# Reading a minibinder's interface with an ABM domain

A lysine on a helix of the target offers two things at once: a charged tip for a salt bridge and a hydrocarbon stem to lean against. It belongs to an ABM domain-containing protein from Pseudomonadota, which an 83-residue minibinder meets with its third helix and the preceding loop.

Target sequence: MITVIAEIKVKPGHRETVLKAIEKLIPSVLAEEGCGGYQPLVDIKAQVPWKQSLPDSVFMLEKWESIAHLEKHLEMEHMHRHRATIKDSVLDVNIQVLEEAL

Starting binder: SAKLRQLRRLLKEALAATKSRRAKREARQLMRDIDDLMREMAANPGGSFGYDVNFLTFKVYKLVRDVAEAIASGKDSPDDTDQ

Here is the predicted structure of the unmutated complex.
Amino acid sequence: MITVIAEIKVKPGHRETVLKAIEKLIPSVLAEEGCGGYQPLVDIKAQVPWKQSLPDSVFMLEKWESIAHLEKHLEMEHMHRHRATIKDSVLDVNIQVLEEAL
Amino acid sequence: SAKLRQLRRLLKEALAATKSRRAKREARQLMRDIDDLMREMAANPGGSFGYDVNFLTFKVYKLVRDVAEAIASGKDSPDDTDQ
Repeated sequence: MITVIAEIKVKPGHRETVLKAIEKLIPSVLAEEGCGGYQPLVDIKAQVPWKQSLPDSVFMLEKWESIAHLEKHLEMEHMHRHRATIKDSVLDVNIQVLEEAL
Repeated sequence: SAKLRQLRRLLKEALAATKSRRAKREARQLMRDIDDLMREMAANPGGSFGYDVNFLTFKVYKLVRDVAEAIASGKDSPDDTDQ
């Protein structure tokens, strides 16, 4: 089981559009072989003065049974359509692919 | 962009190293896709290309890894199919 943390940096004002697209995508991703979770997260609304605010990011927390399942996921037709749908809203993507350390 | 130019260099090396016709076709296609994206970015410097760059990065590194593994295991062959 591997964990993916993806930060999707979006244009100011576009976060809700991207979240709505992700909401429509989630059932298809959860149905993929090897998907153990697919959860969008956003910066906490409460003021947290010791951290940087991230109002224009969506974080994906993902679980995949293997790297092979993750790679197959990235090439699924619903992922191609999803990327095309949000292309103009997305400024950058930073991906971490992680495994349990303990 | 420096990232896209680096990806293109990796593809040239993979293209030169592999005997696989399928891998050569994919490498050439990805080089064209990179060139197309660089032209789009030059024509629209205020545009949004983050997802395009991220997906090409994935595709290029996957191809390079697959070629290297096939060569190291002795499985790199001109008879490879594009199934």

However plausible they look, all structures and binding effects here are computed predictions, not measurements.

That lysine, the target's Lys87, pairs with the binder's Asp52. Binder residues Tyr51, Phe55 and Phe58 lay their rings along the site, while Lys59 and Arg65 pair with the target's Glu75 and Glu71, respectively. Each round mutates the parent sequence, meaning the best design so far.

## Round 1

Problem: How does p.Ser48Leu, in the binder's loop, fare?

Solution: It scores below the parent sequence. Serine hydrogen-bonds to the target's Lys11 and the backbone of Asp88. Leucine has no hydroxyl to do this, a possible explanation, though the variant cannot be placed reliably.

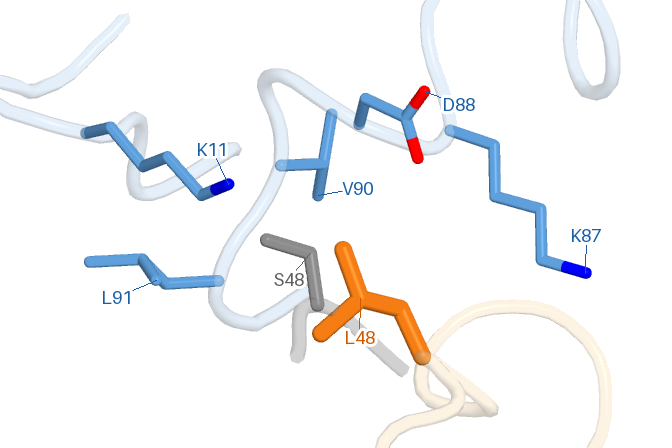
p.Ser48Leu, with the old side chain gray, the new one orange, and target residues including Lys11 and Asp88 blue. Here and below, any dashes link polar atoms that lie close in one sampled model; some don't hold up in repeat predictions, and the text doesn't count them.

## Round 2

Problem: What does p.Gly50Ala do in the third helix?

Solution: The variant scores below the parent sequence. Glycine only grazes the target from Val90 to Val93. An added methyl might crowd that stretch, but its position is uncertain.

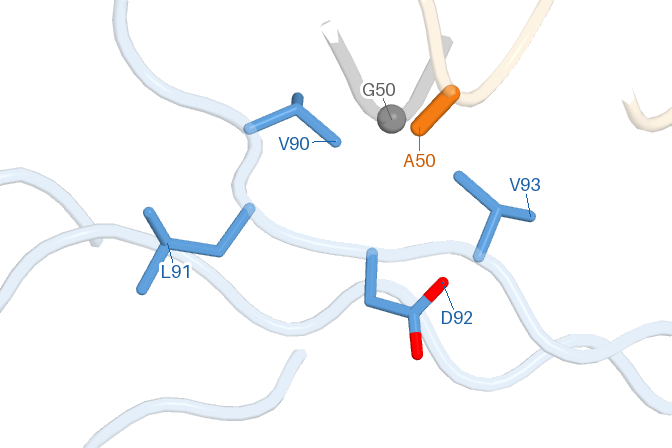
p.Gly50Ala beside target residues Val90 to Val93.

## Round 3

Problem: What follows from p.Lys59His, farther along the helix?

Solution: Histidine scores below lysine. Lysine forms a salt bridge with the target's Glu75, which the shorter, mostly neutral histidine would probably lose. No dependable arrangement emerges to confirm this.

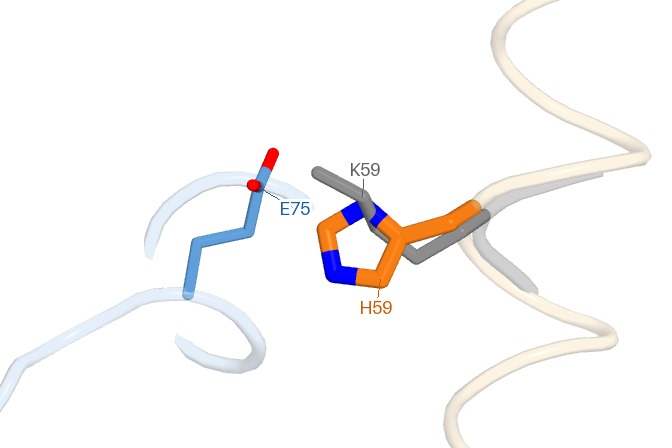
p.Lys59His overlaid on the parent's pose, near target Glu75.

## Round 4

Problem: How does the helix take the negative charge of p.Gly50Glu?

Solution: It scores below the parent sequence, with its placement unresolved. Where glycine sits lightly against the target, glutamate could both crowd the surface and repel the target's Asp92.

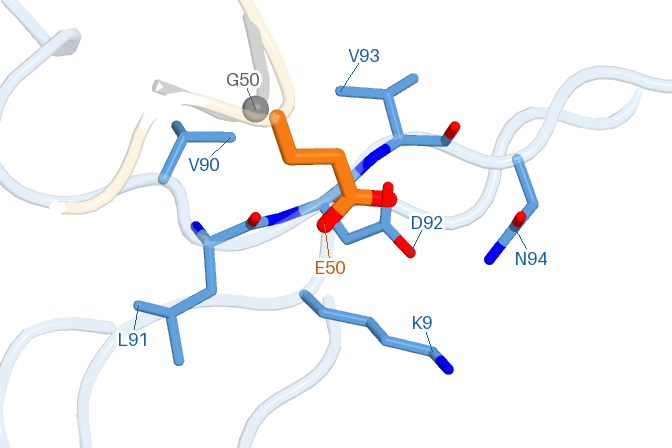
p.Gly50Glu overlaid on the parent's pose, near target Leu91, Asp92 and Val93.

## Round 5

Problem: What happens when p.Ser48Leu comes with p.Asn54Phe?

Solution: The pair scores about level with the parent sequence and is not kept. Leu48 trades serine's hydrogen bonds for contact with the target's Lys11, Asp88, Ser89 and Leu91. Phe54 retains asparagine's contact with target Val93 and also reaches Ile95, while binder Asp52 stops nestling against Lys87. Since p.Ser48Leu alone loses ground, phenylalanine appears to compensate, perhaps by covering these nonpolar strand residues.

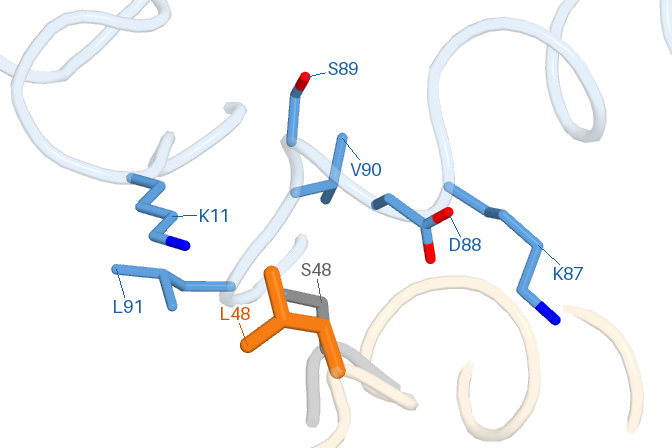
p.Ser48Leu among target Lys11, Asp88, Ser89 and Leu91.

## Round 6

Problem: What is the effect of p.Phe58Lys, in the middle of the helix?

Solution: It scores below the parent sequence. The ring rests against the target's Glu71, Leu74 and Glu75, whereas lysine's contacts are uncertain. Despite the nearby acids, covering the leucine and the glutamates' carbon stems seems to matter more than complementing their charge.

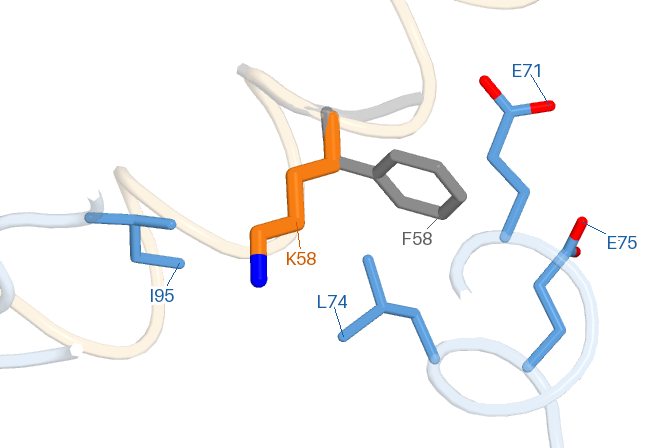
p.Phe58Lys overlaid on the parent's pose, near target Glu71, Leu74 and Glu75.

## Round 7

Problem: How does p.Asp52Tyr, exchanging an acid for a ring, compare?

Solution: Tyrosine scores below aspartate and leaves the complex poorly defined. A neutral ring cannot replace the salt bridge to the target's Lys87, which is the likely cost.

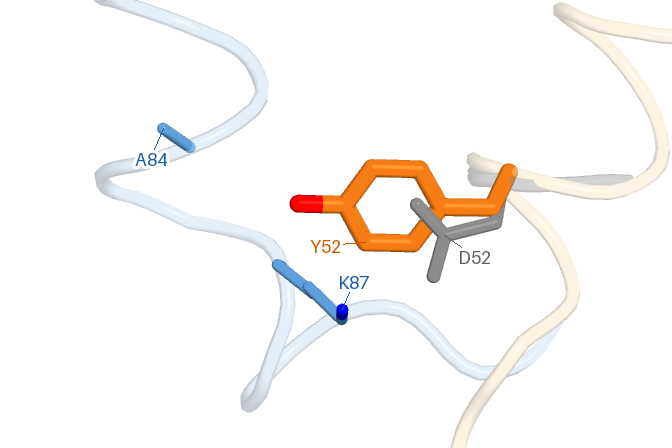
p.Asp52Tyr overlaid on the parent's pose, near target Ala84 and Lys87.

## Round 8

Problem: What do p.Ser48Glu and p.Lys62Ala do together?

Solution: They score below the parent sequence, without a trustworthy geometry. Glutamate puts an acid where serine contacts the target's Asp88, and alanine removes most of a side chain lying against target Glu71. Either could be responsible.

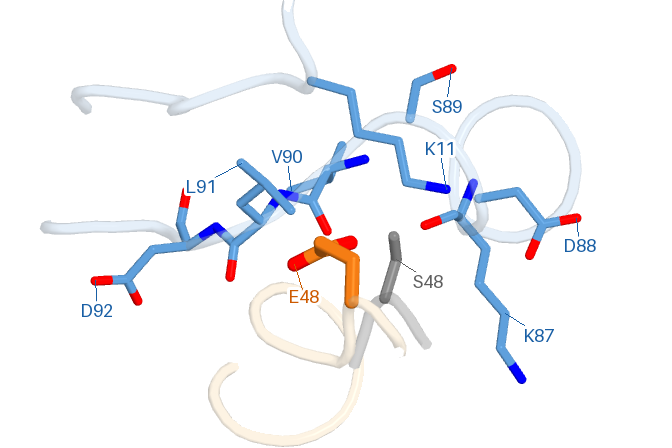
p.Ser48Glu overlaid on the parent's pose, near target Lys11 and Asp88.

## Round 9

Problem: Where does p.Tyr51Leu, early in the helix, rank?

Solution: It scores above the parent sequence and is carried forward. Leucine touches the same target residues as tyrosine: Arg83, Ile86, Val90 and Val93. The contacts alone do not explain the gain, though a smaller side chain without a hydroxyl may fit this largely nonpolar patch better.

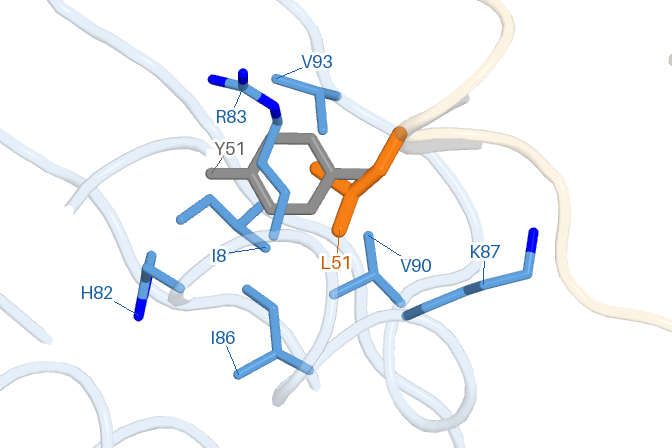
p.Tyr51Leu among target Arg83, Ile86, Val90 and Val93.

## Round 10

Problem: How does the loop respond to p.Phe49Lys?

Solution: This variant scores below the parent sequence. Phenylalanine merely brushes the target's Lys87, while the new lysine brings a positive charge close to it, suggesting repulsion.

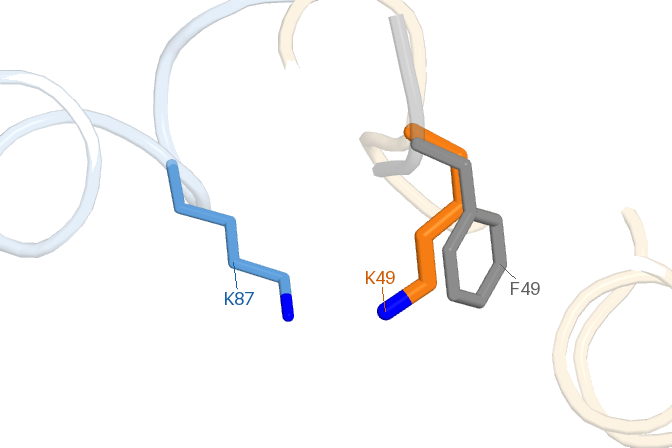
p.Phe49Lys beside target Lys87.

## Round 11

Problem: What comes of combining p.Ser48Leu with its neighbour p.Phe49Tyr?

Solution: The combination scores above the parent sequence, and both mutations are kept. Serine's hydrogen bonds give way to a leucine lying against the target's Asp88 and Leu91, with a backbone hydrogen bond to Lys87. Tyr49, like phenylalanine, only skims Lys87. Neither mutation is tested alone in this parent, so the credit cannot be divided.

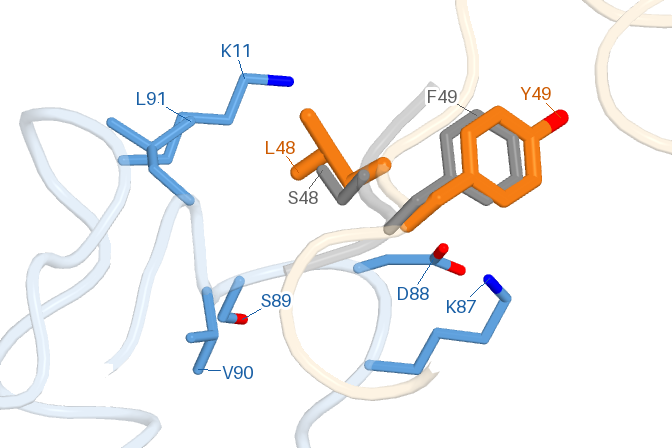
p.Ser48Leu and p.Phe49Tyr near target Lys87, Asp88 and Leu91.

## Round 12

Problem: How does p.Gly50Ala fare in the current parent sequence?

Solution: It scores far above that parent and is adopted. Glycine here just grazes the target's Leu91, whereas alanine settles against Asp92 and may also steady the helix. The same mutation loses in round 2, so its value evidently depends on the intervening changes at binder positions 48, 49 and 51, which may alter the room available.

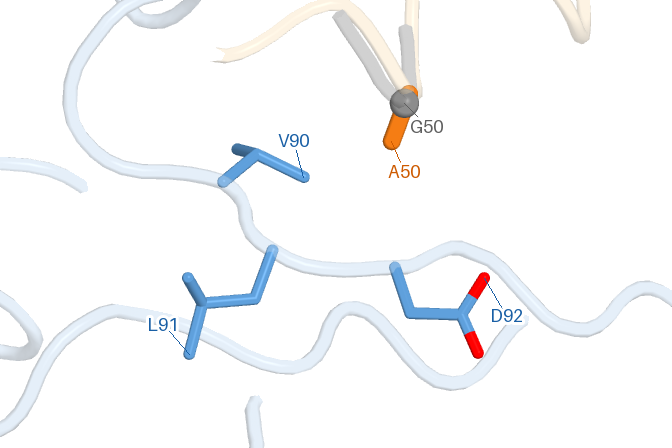
p.Gly50Ala beside target Val90, Leu91 and Asp92.

## Round 13

Problem: What results from p.Leu51Lys with p.Lys59Asn?

Solution: The double mutant scores far below the parent sequence and cannot be positioned with confidence. One mutation puts charge where leucine meets the target's Arg83, Ile86 and Val90. The other removes the charge that pairs with target Glu75. Both are plausible costs.

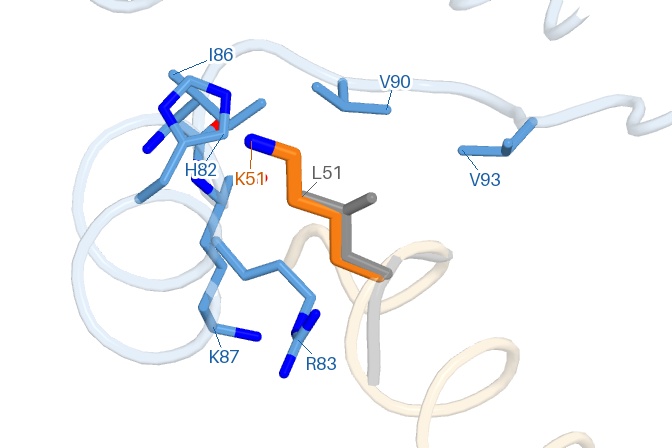
p.Leu51Lys overlaid on the parent's pose, near target Arg83, Ile86 and Val90.

## Round 14

Problem: What does p.Lys62Tyr do later in the helix?

Solution: Tyrosine scores far below lysine. Both lie against the target's Glu71, so the contacts leave the drop unexplained. Losing a positive charge beside an acidic patch may contribute.

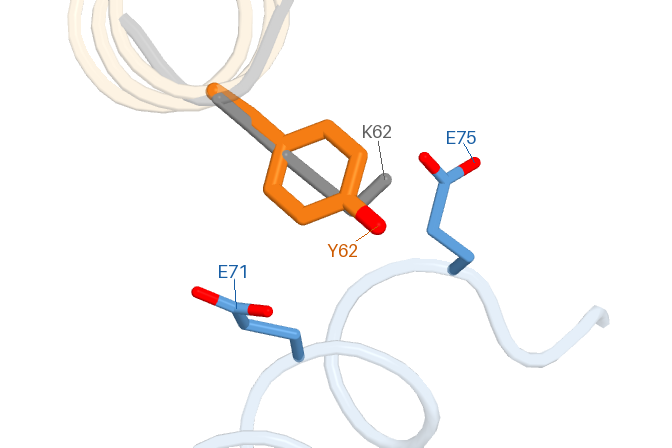
p.Lys62Tyr beside target Glu71 and Glu75.

## Round 15

Problem: How do p.Leu48Trp and p.Phe55Gln fare as a pair?

Solution: They score far below the parent sequence, with no reliable placement. Tryptophan may be too bulky for leucine's seat by the target's Lys11, Asp88 and Leu91. Glutamine gives up the ring that covers target His80 and Arg83. Their effects cannot be separated.

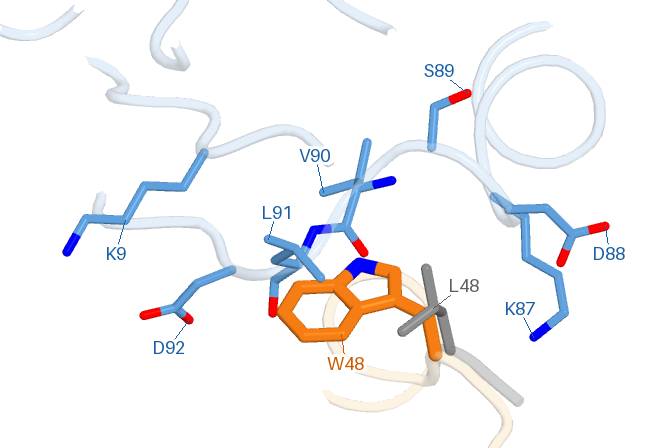
p.Leu48Trp overlaid on the parent's pose, near target Lys87, Asp88 and Leu91.

## Round 16

Problem: What happens when p.Leu51Ala shortens a side chain on the helix?

Solution: The result scores far below the parent sequence. Leucine fits against the target's Arg83, Ile86 and Val90, but alanine scarcely reaches Arg83, and binder Leu48 loses its backbone hydrogen bond to Lys87. The binder gains a salt bridge from Glu40 to target Lys87 and a contact from Asn54 to target Val93, apparently too little to offset the uncovered patch.

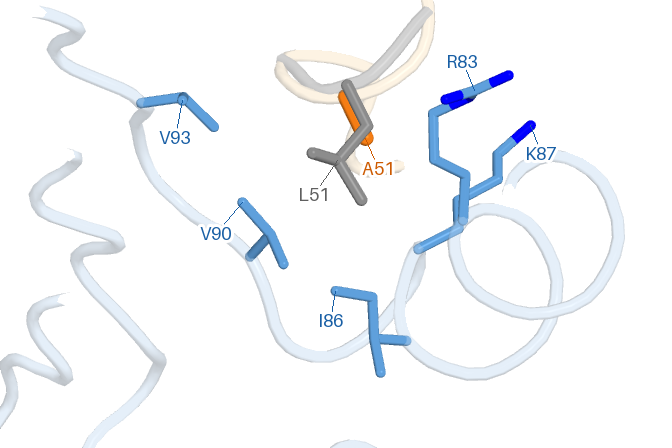
p.Leu51Ala among target Arg83, Ile86 and Val90.

## What this target wants

The best design is that of round 12, which scores far above the start and carries p.Ser48Leu, p.Phe49Tyr, p.Gly50Ala and p.Tyr51Leu.

Final binder: SAKLRQLRRLLKEALAATKSRRAKREARQLMRDIDDLMREMAANPGGLYALDVNFLTFKVYKLVRDVAEAIASGKDSPDDTDQ

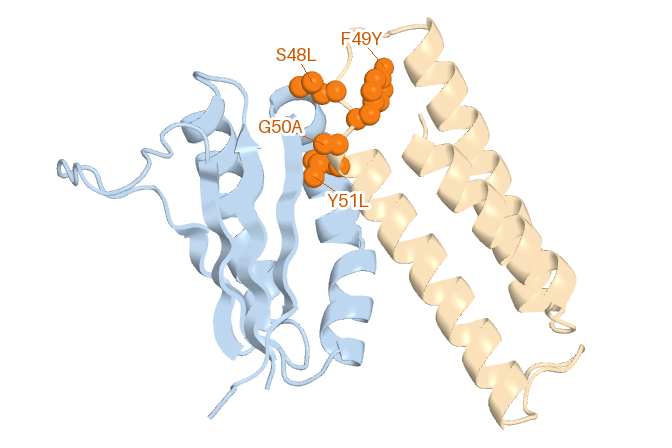
The whole final complex, with the target pale blue, the binder pale orange, and side chains that differ from the start as orange spheres.

The predictions favor a nonpolar helix face bordered by complementary charges. At binder position 51, leucine suits the target's Arg83, Ile86 and Val90 better than the larger tyrosine or the smaller alanine. Phe58 covers target Leu74 and the neighbouring glutamates, and is preferred to lysine. Phe55 covers target His80 and Arg83, though it is never varied alone.

Where the loop joins the helix, the predictions favor Leu48, Tyr49 and Ala50 in company with Leu51. Treat them as a set, because leucine at 48 and alanine at 50 each score below the starting binder when introduced singly.

Around the edges, they favor an acid at binder position 52 for the target's Lys87, and basic side chains at 59, 62 and the untested 65 for its Glu75 and Glu71. They disfavor lysine at binder position 49, glutamate at 50, and trading the charges at 52 or 62 for tyrosine.